# Mutating a minibinder against very short patch repair endonuclease

The target is bacterial very short patch repair endonuclease: MADCVSSDLRRRIMASIKAKDTRAELLVRRYLHRQGFRYRTNDRRLPGTPDIVLPKYRTVIFINGCFWHAHHGCSRYTLPTSNQEFWREKLAKNRERDQRTTALLLSQGWRVLVVWECELATRRLREETLSGLVNEIYNN

The starting binder has 68 residues: MRWLLYFWASFAPAFERAAGMELASARVYPDPRHRDGFVLTLRARDGSTRTFRATRVLGNLWSYREAR

Predicted complex (target, then binder):
Amino acid sequence: MADCVSSDLRRRIMASIKAKDTRAELLVRRYLHRQGFRYRTNDRRLPGTPDIVLPKYRTVIFINGCFWHAHHGCSRYTLPTSNQEFWREKLAKNRERDQRTTALLLSQGWRVLVVWECELATRRLREETLSGLVNEIYNN
Amino acid sequence: MRWLLYFWASFAPAFERAAGMELASARVYPDPRHRDGFVLTLRARDGSTRTFRATRVLGNLWSYREAR
């Protein structure tokens, strides 16, 4: 039995972050569906299990949580006040993994698009971001 | 920008391993066609090159692709 309170806190923080990413994924998927795109979701056969895959455009889309992926300059990216060394190392490893994943996908001929969760936070931001995403998909 | 330096440090060796490429050099420079874009050129020991673009679109969307 784990007798460390910080271990349990870390687990709860991790679960909260994952749930937030799921909502942003649904917003993007629904928009792309309404625009007439055919896509796959969470494709485990590709590096990094991209949230959305558009084979017609040879494009993958990642929808990144700002905390988990260390979105620099974003107010949502703030290290917890306790156990900062753990979080610093964890987020650095996530950043390195994201960069390795991009390299693998590019080596396999995929274009990689990254959408930040904070850019979907309000209705106005959502509309601008999703319109820009569609334009970039077509700018093949 | 510090993020782009970290990107280069991790991307190039990862691509070397993924593509089976033996790198001789790597260069990162501003993309002359995109104000908020960067170009990464990888040169292999056999003289071949691979070129990639990282572009910030509309200030909030990142696009990564291989260029010819």

The site has a helical face, running from target Arg95 to Ser107, beside a strand from Arg111 to Trp116. The binder lays its first helix against that face, presenting Phe7, Phe11 and Phe15. Its fourth strand pairs with the target strand through backbone hydrogen bonds and reaches target Glu119 and Glu136. Throughout, residues numbered 70 and above belong to the target, and all mutations are in the binder.

Every structure and outcome here is a computational prediction, and none comes from an assay. Each mutant is compared with the parent sequence, the best design up to that point.

## 1. Phenylalanine 11 to arginine

Changing phenylalanine 11 to arginine is predicted to weaken binding. The phenyl ring lies against target Thr102, Ala103 and Leu106, whereas arginine contacts Gln99 instead. A charged group is probably a poor match for this largely nonpolar patch, and the parent sequence stays.

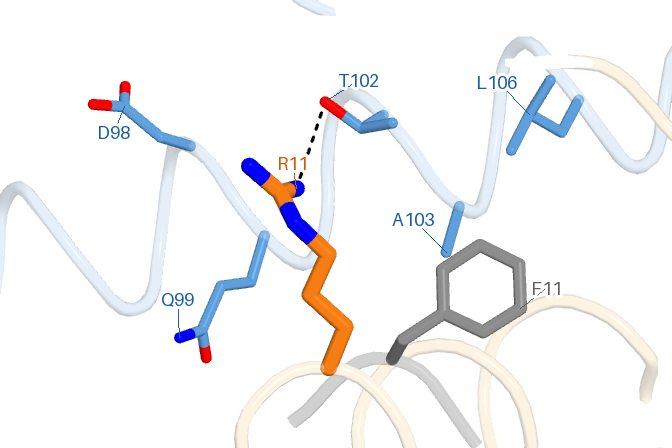
Phenylalanine 11 to arginine near Gln99, Thr102, Ala103 and Leu106, with the old side chain gray, the new one orange and target residues blue. Throughout, dashed lines are the polar contacts of just the one model drawn; the text follows the consensus of the predictions, so the two can differ.

## 2. Phenylalanine 15 to tyrosine, valine 57 to leucine, tyrosine 64 to tryptophan

Once these mutations are made, the binder is expected to grip the target more loosely. Tyr15 keeps the helix contacts with target Ala103 and Ser107, and Leu57 reaches Glu136 better than valine does. Trp64 holds its backbone hydrogen bond but loses the packing against target Val112 and Val114. That loss is a plausible cause, though it is not isolated.

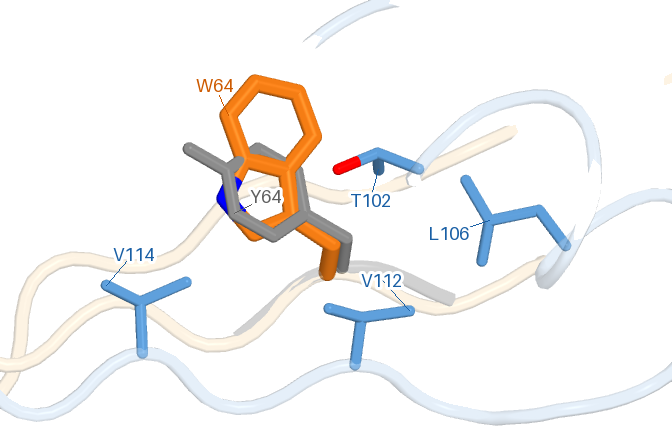
Tyrosine 64 to tryptophan, with target Thr102, Leu106, Val112 and Val114.

## 3. Glutamate 66 to tryptophan

With glutamate 66 changed to tryptophan, predicted binding comes out far weaker. The glutamate, on the fourth strand, only grazes target Leu106. Tryptophan rests against that leucine and hydrogen bonds to its backbone, while binder Phe11 loses Ala103 and Leu106. The bulky ring may gain its contacts by disturbing how the helix sits.

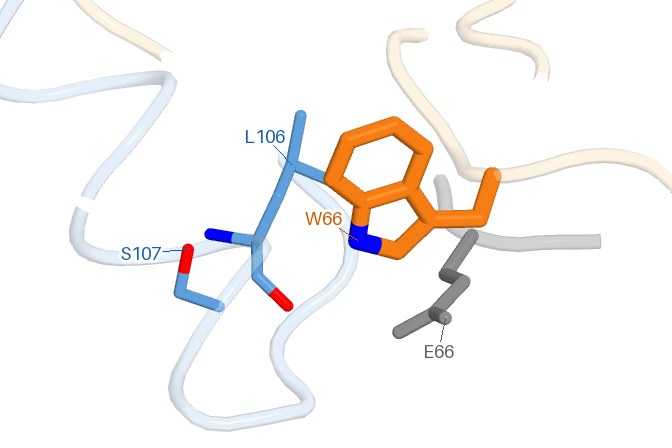
Glutamate 66 to tryptophan beside target Leu106 and Ser107.

## 4. Glutamate 16 to alanine

With glutamate 16 changed to alanine, the modelled affinity rises, and this mutant becomes the parent sequence. Neither side chain makes a lasting target contact, but neighbouring Phe15 gains one with target Leu106. The effect is presumably indirect, perhaps because alanine favors the helix that presents Phe15.

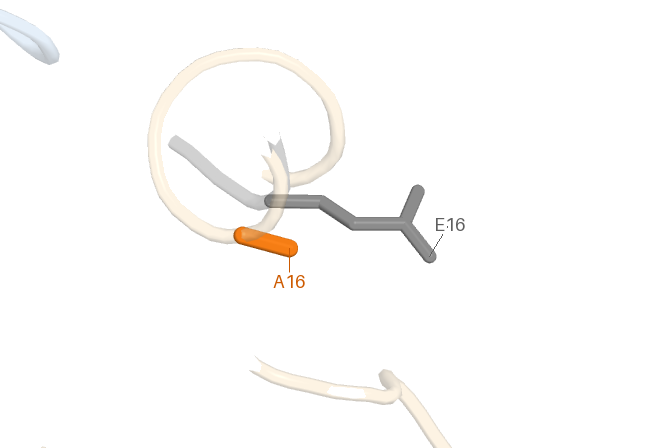
Glutamate 16 to alanine, with no target residue close enough to draw.

## 5. Phenylalanine 11 to arginine, histidine 34 to arginine, tryptophan 62 to leucine

Together these mutations are predicted to weaken binding greatly. Arg11 again trades the nonpolar patch for target Gln99, and binder Ala14 loses target Arg100. Arg34, in a loop, forms a new salt bridge with Glu136, and Leu62 preserves the backbone hydrogen bond to Val114. Arg11 is the natural suspect, since it is unfavorable alone.

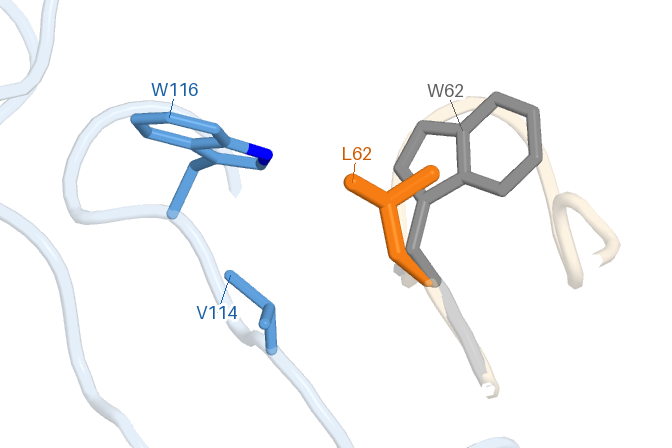
Tryptophan 62 to leucine beside target Val114 and Trp116.

## 6. Phenylalanine 7 to asparagine, phenylalanine 11 to tyrosine, phenylalanine 52 to tyrosine

This mutant is expected to hold the target less tightly than the parent sequence does. Asn7 exchanges packing against target Gln99 and Thr102 for a hydrogen bond to Arg95. Tyr11 shifts from Ala103 and Leu106 toward Gln99, while Tyr52 stays on Leu106. Added polarity may be the cost, but it cannot be assigned to one position.

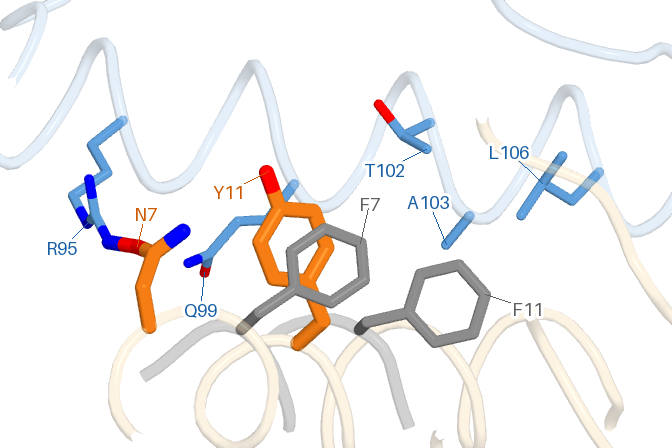
Phenylalanine 11 to tyrosine and phenylalanine 7 to asparagine, with target Arg95, Gln99, Thr102, Ala103 and Leu106.

## 7. Phenylalanine 15 to isoleucine

With phenylalanine 15 changed to isoleucine, computed binding comes out about equal, so the parent sequence stays. Isoleucine keeps target Ala103 but loses Leu106 and Ser107, while binder Ala18 settles against Ala103 and Leu104. The helix seems to adjust to a smaller hydrophobic residue, making the ring dispensable.

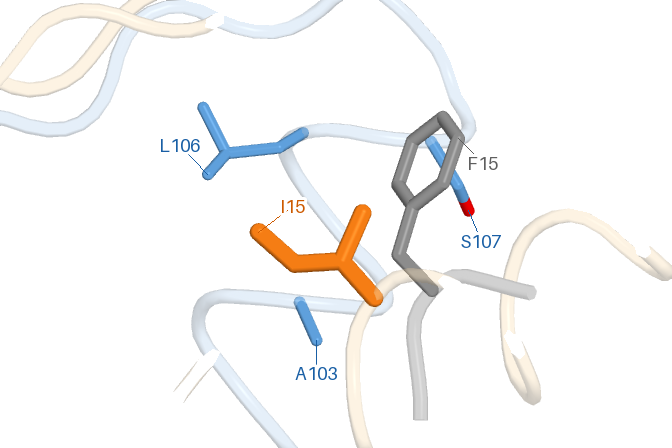
Phenylalanine 15 to isoleucine, with target Ala103, Leu106 and Ser107.

## 8. Phenylalanine 52 to arginine

With phenylalanine 52 changed to arginine, predicted affinity falls steeply. In the parent sequence, the ring reaches from the third strand to target Leu106. The mutant cannot be placed reliably on the target, so its contacts are unknown. A charge here might spoil the nonpolar contact, the binder's own fold, or both.

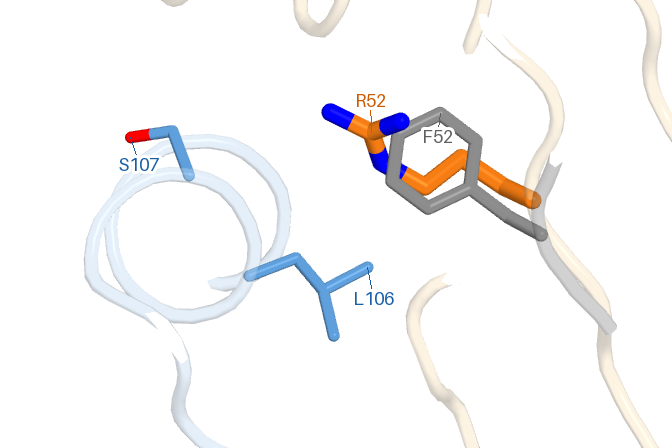
Phenylalanine 52 to arginine, with target Leu106 and Ser107.

## 9. Tyrosine 6 to glutamate, phenylalanine 11 to tyrosine, methionine 21 to glutamine

This combination is predicted to weaken binding. Position 6 gives up a marginal contact with target Gln99, and loop position 21 has no consistent target contact either way. Tyr11 again sits against Gln99 and Thr102, away from Ala103 and Leu106. Its hydroxyl may be unwelcome, although both mutants carrying it have other mutations.

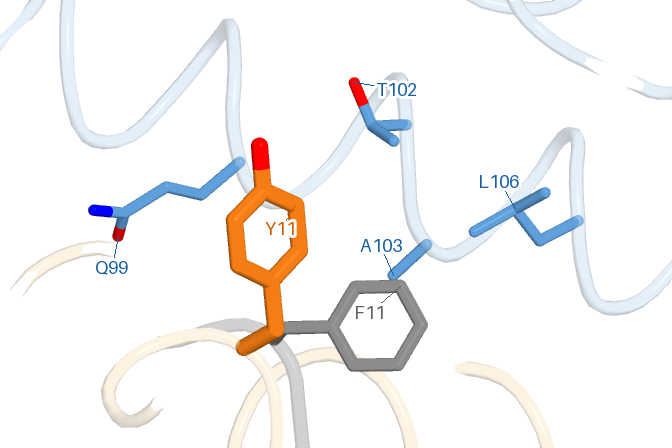
Phenylalanine 11 to tyrosine, with target Gln99, Thr102, Ala103 and Leu106.

## 10. Phenylalanine 11 to serine

Once phenylalanine 11 becomes serine, the modelled grip loosens. Serine hydrogen bonds to target Gln99 but no longer reaches Thr102, Ala103 or Leu106. Since a small neutral polar residue and a long charged one are each unfavorable alone, this position appears to need hydrophobic bulk.

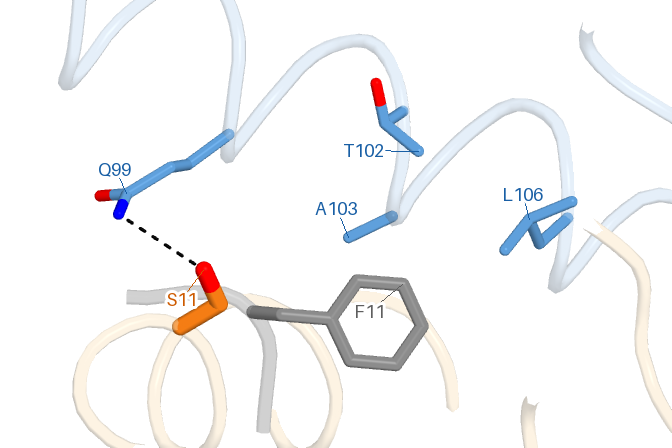
Phenylalanine 11 to serine, with target Gln99, Thr102, Ala103 and Leu106.

## 11. Alanine 14 to tryptophan, asparagine 60 to tyrosine, arginine 65 to asparagine

With these mutations, predicted binding comes out far weaker. Trp14 touches target Arg100, as alanine does. Tyr60 reaches Leu125 and Glu128, moving its hydrogen bond from Glu119 to Glu128. The shorter Asn65 stays against Arg111 but loses the hydrogen bond to the Asn139 backbone. The original polar contacts may matter more than the added surface.

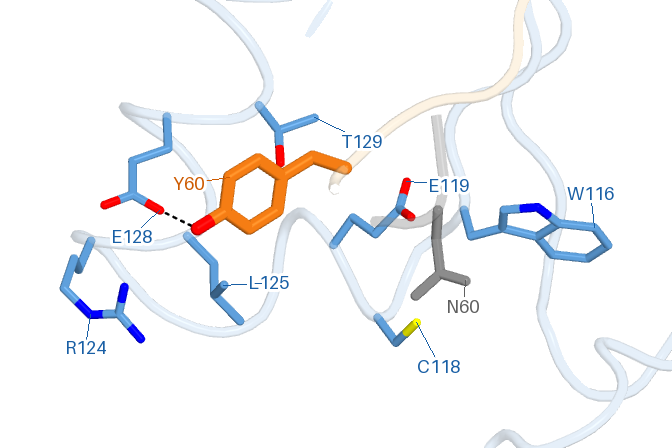
Asparagine 60 to tyrosine, with target residues including Glu119, Leu125 and Glu128.

## 12. Phenylalanine 7 to leucine, serine 63 to arginine, tyrosine 64 to isoleucine

Here the computed affinity falls sharply. In the parent sequence, Phe7 meets target Gln99 and Thr102, Ser63 hydrogen bonds to Glu136, and Tyr64 spans Thr102, Val112 and Val114. The mutant has no trustworthy bound structure. Altering adjacent residues in the pairing strand could be disruptive, but that is conjecture.

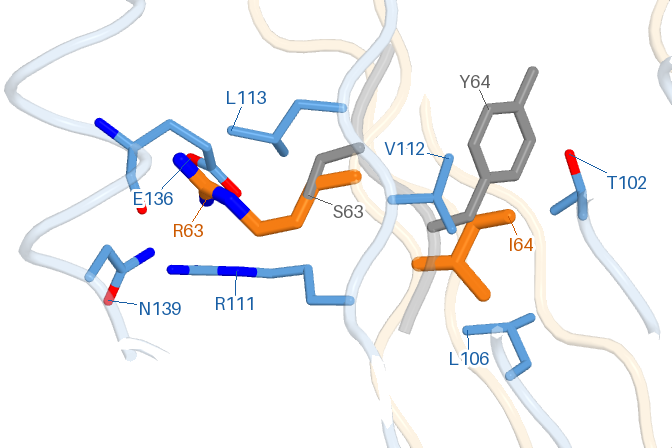
Tyrosine 64 to isoleucine and serine 63 to arginine, laid onto the earlier design's pose near target Thr102, Val112 and Glu136.

## 13. Serine 10 to threonine, tyrosine 64 to glutamine, glutamate 66 to lysine

These mutations are predicted to weaken binding severely. They alter Ser10, which hydrogen bonds to target Gln99, remove the ring that bridges the target's helix and strand, and reverse a charge near Leu106. Again the binder's placement is too uncertain to read. Every mutant replacing Tyr64 has fared worse, which suggests that it matters, though none tests it alone.

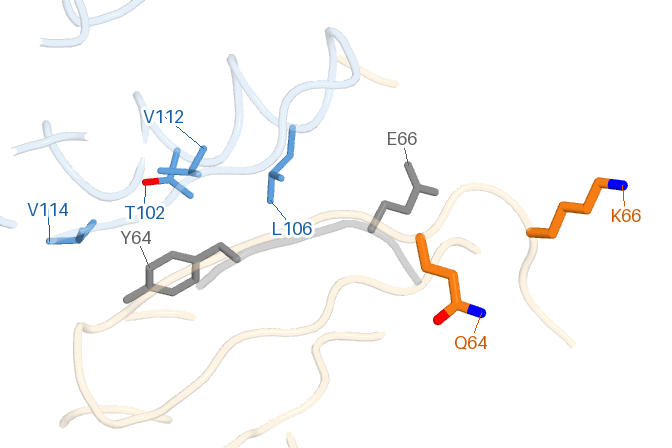
Tyrosine 64 to glutamine and glutamate 66 to lysine, laid onto the earlier design's pose near target Thr102, Leu106, Val112 and Val114.

## 14. Phenylalanine 7 to tyrosine, alanine 18 to threonine, arginine 65 to methionine

Once these mutations are made, the binder is expected to grip far more loosely. Tyr7 moves from target Gln99 and Thr102 to Arg95, Thr18 presses against Ala103 and Leu104, and binder Phe11 leaves Ala103 and Leu106. Met65 still touches Arg111, but its side chain cannot donate a hydrogen bond to Asn139. Either the rearranged helix contacts or that lost bond could contribute.

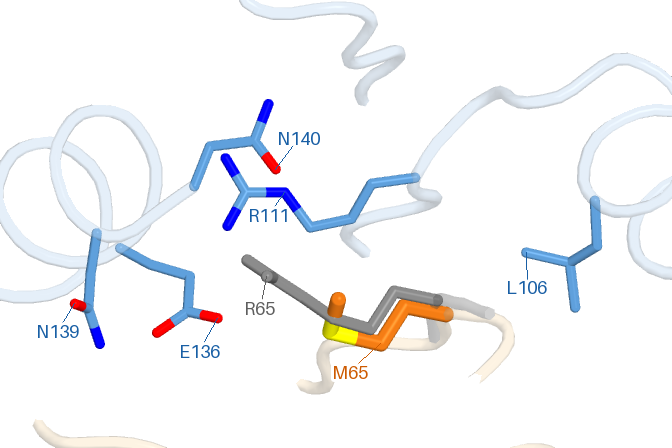
Arginine 65 to methionine, with target residues including Arg111, Glu136 and Asn139.

## 15. Phenylalanine 7 to glutamate

With phenylalanine 7 changed to glutamate, predicted binding comes out about level with the parent sequence, which is retained. Glutamate gives up the ring's packing against target Gln99 and Thr102, lies against Arg95, and makes a backbone hydrogen bond to Gln99. This end of the site is polar, which may explain why it tolerates a charge.

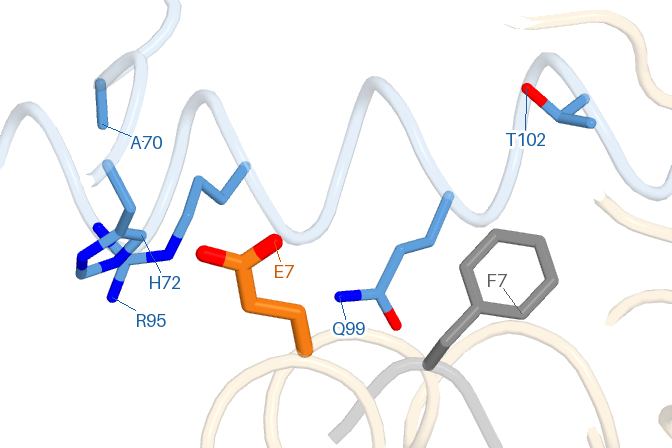
Phenylalanine 7 to glutamate near target His72, Arg95, Gln99 and Thr102.

## 16. Phenylalanine 15 to leucine, threonine 55 to alanine, tryptophan 62 to leucine

With these mutations, the modelled affinity rises, and the mutant becomes the parent sequence. Leu62 keeps the backbone hydrogen bond to target Val114 and adds packing against Val114 and Trp116. Leu15 retains Ala103 and Leu106 while releasing Ser107, and position 55 remains without a lasting target contact.

The fit of Leu62 is a tempting explanation, but that leucine shows no such packing in mutant 5, so the credit stays with the combination.

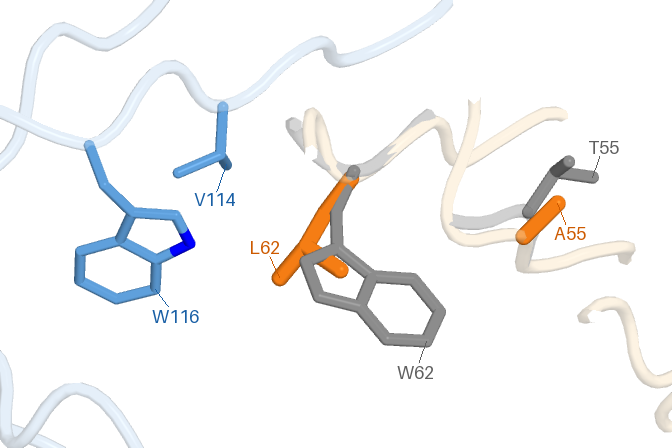
Tryptophan 62 to leucine and threonine 55 to alanine, with target Val114 and Trp116.

## 17. Arginine 50 to asparagine, leucine 62 to isoleucine, arginine 65 to lysine

This set is predicted to weaken binding, leaving the parent sequence in place. Asn50 loses glancing contacts with target Leu106 and Ser107. Ile62, branched nearer the backbone, keeps the strand pairing but loses the packing against Val114 and Trp116. Lys65 preserves the charge, yet lacks both the Glu136 salt bridge and the Asn139 hydrogen bond that arginine makes in this parent. Side-chain shape seems to matter along this strand, though the effects are not separated.

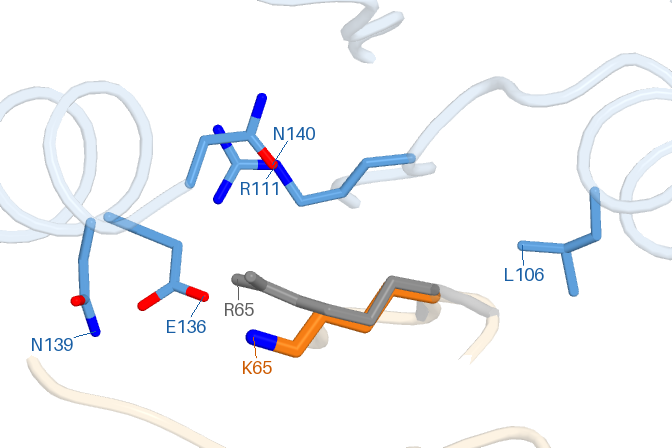
Arginine 65 to lysine, with target residues including Arg111, Glu136 and Asn139.

## What the target wants from a binder

The best design overall is mutant 16: MRWLLYFWASFAPALARAAGMELASARVYPDPRHRDGFVLTLRARDGSTRTFRAARVLGNLLSYREAR

It carries phenylalanine 15 to leucine, glutamate 16 to alanine, threonine 55 to alanine and tryptophan 62 to leucine. Its predicted binding is far stronger than that of the starting design, and its interface is modelled with confidence.

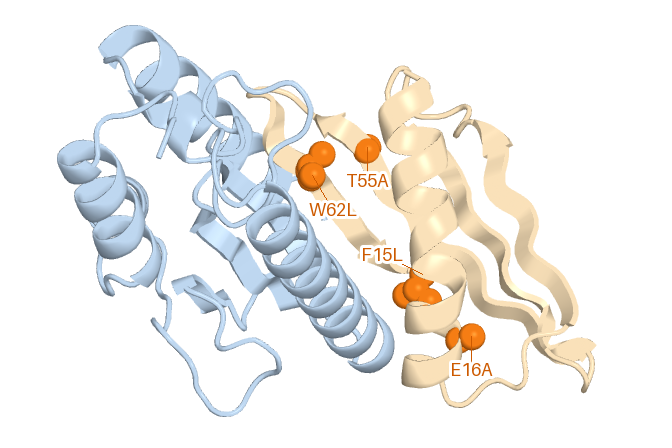
The final complex, with the target pale blue, the binder pale orange and side chains that differ from the start as orange spheres.

Against the target's helical face, the predictions favor hydrophobic side chains: phenylalanine at binder positions 11 and 52, and a nonpolar residue at 15 that need not be aromatic. In the best design Phe11 contacts Gln99 and Thr102, just as Tyr11 does, so contacts alone do not explain that preference. Position 7 accepts phenylalanine or glutamate, and position 16, without touching the target, does better with alanine than glutamate.

Along the target's strand, they favor backbone pairing from binder positions 62 and 64 to Val114 and Val112, with leucine at 62 and tyrosine at 64 covering the nearby nonpolar surface. Around these, binder Asn60 hydrogen bonds to Glu119, Ser63 does so to Glu136, and Arg65 engages Glu136 and the Asn139 backbone. These preferences are less certain, because they all come from combined mutations.

The predictions argue against polar or charged residues at 11, arginine at 52 and tryptophan at 66, and more tentatively against replacing Tyr64 or Arg65. A new hydrogen bond or salt bridge does not rescue any mutant that gives up Phe11.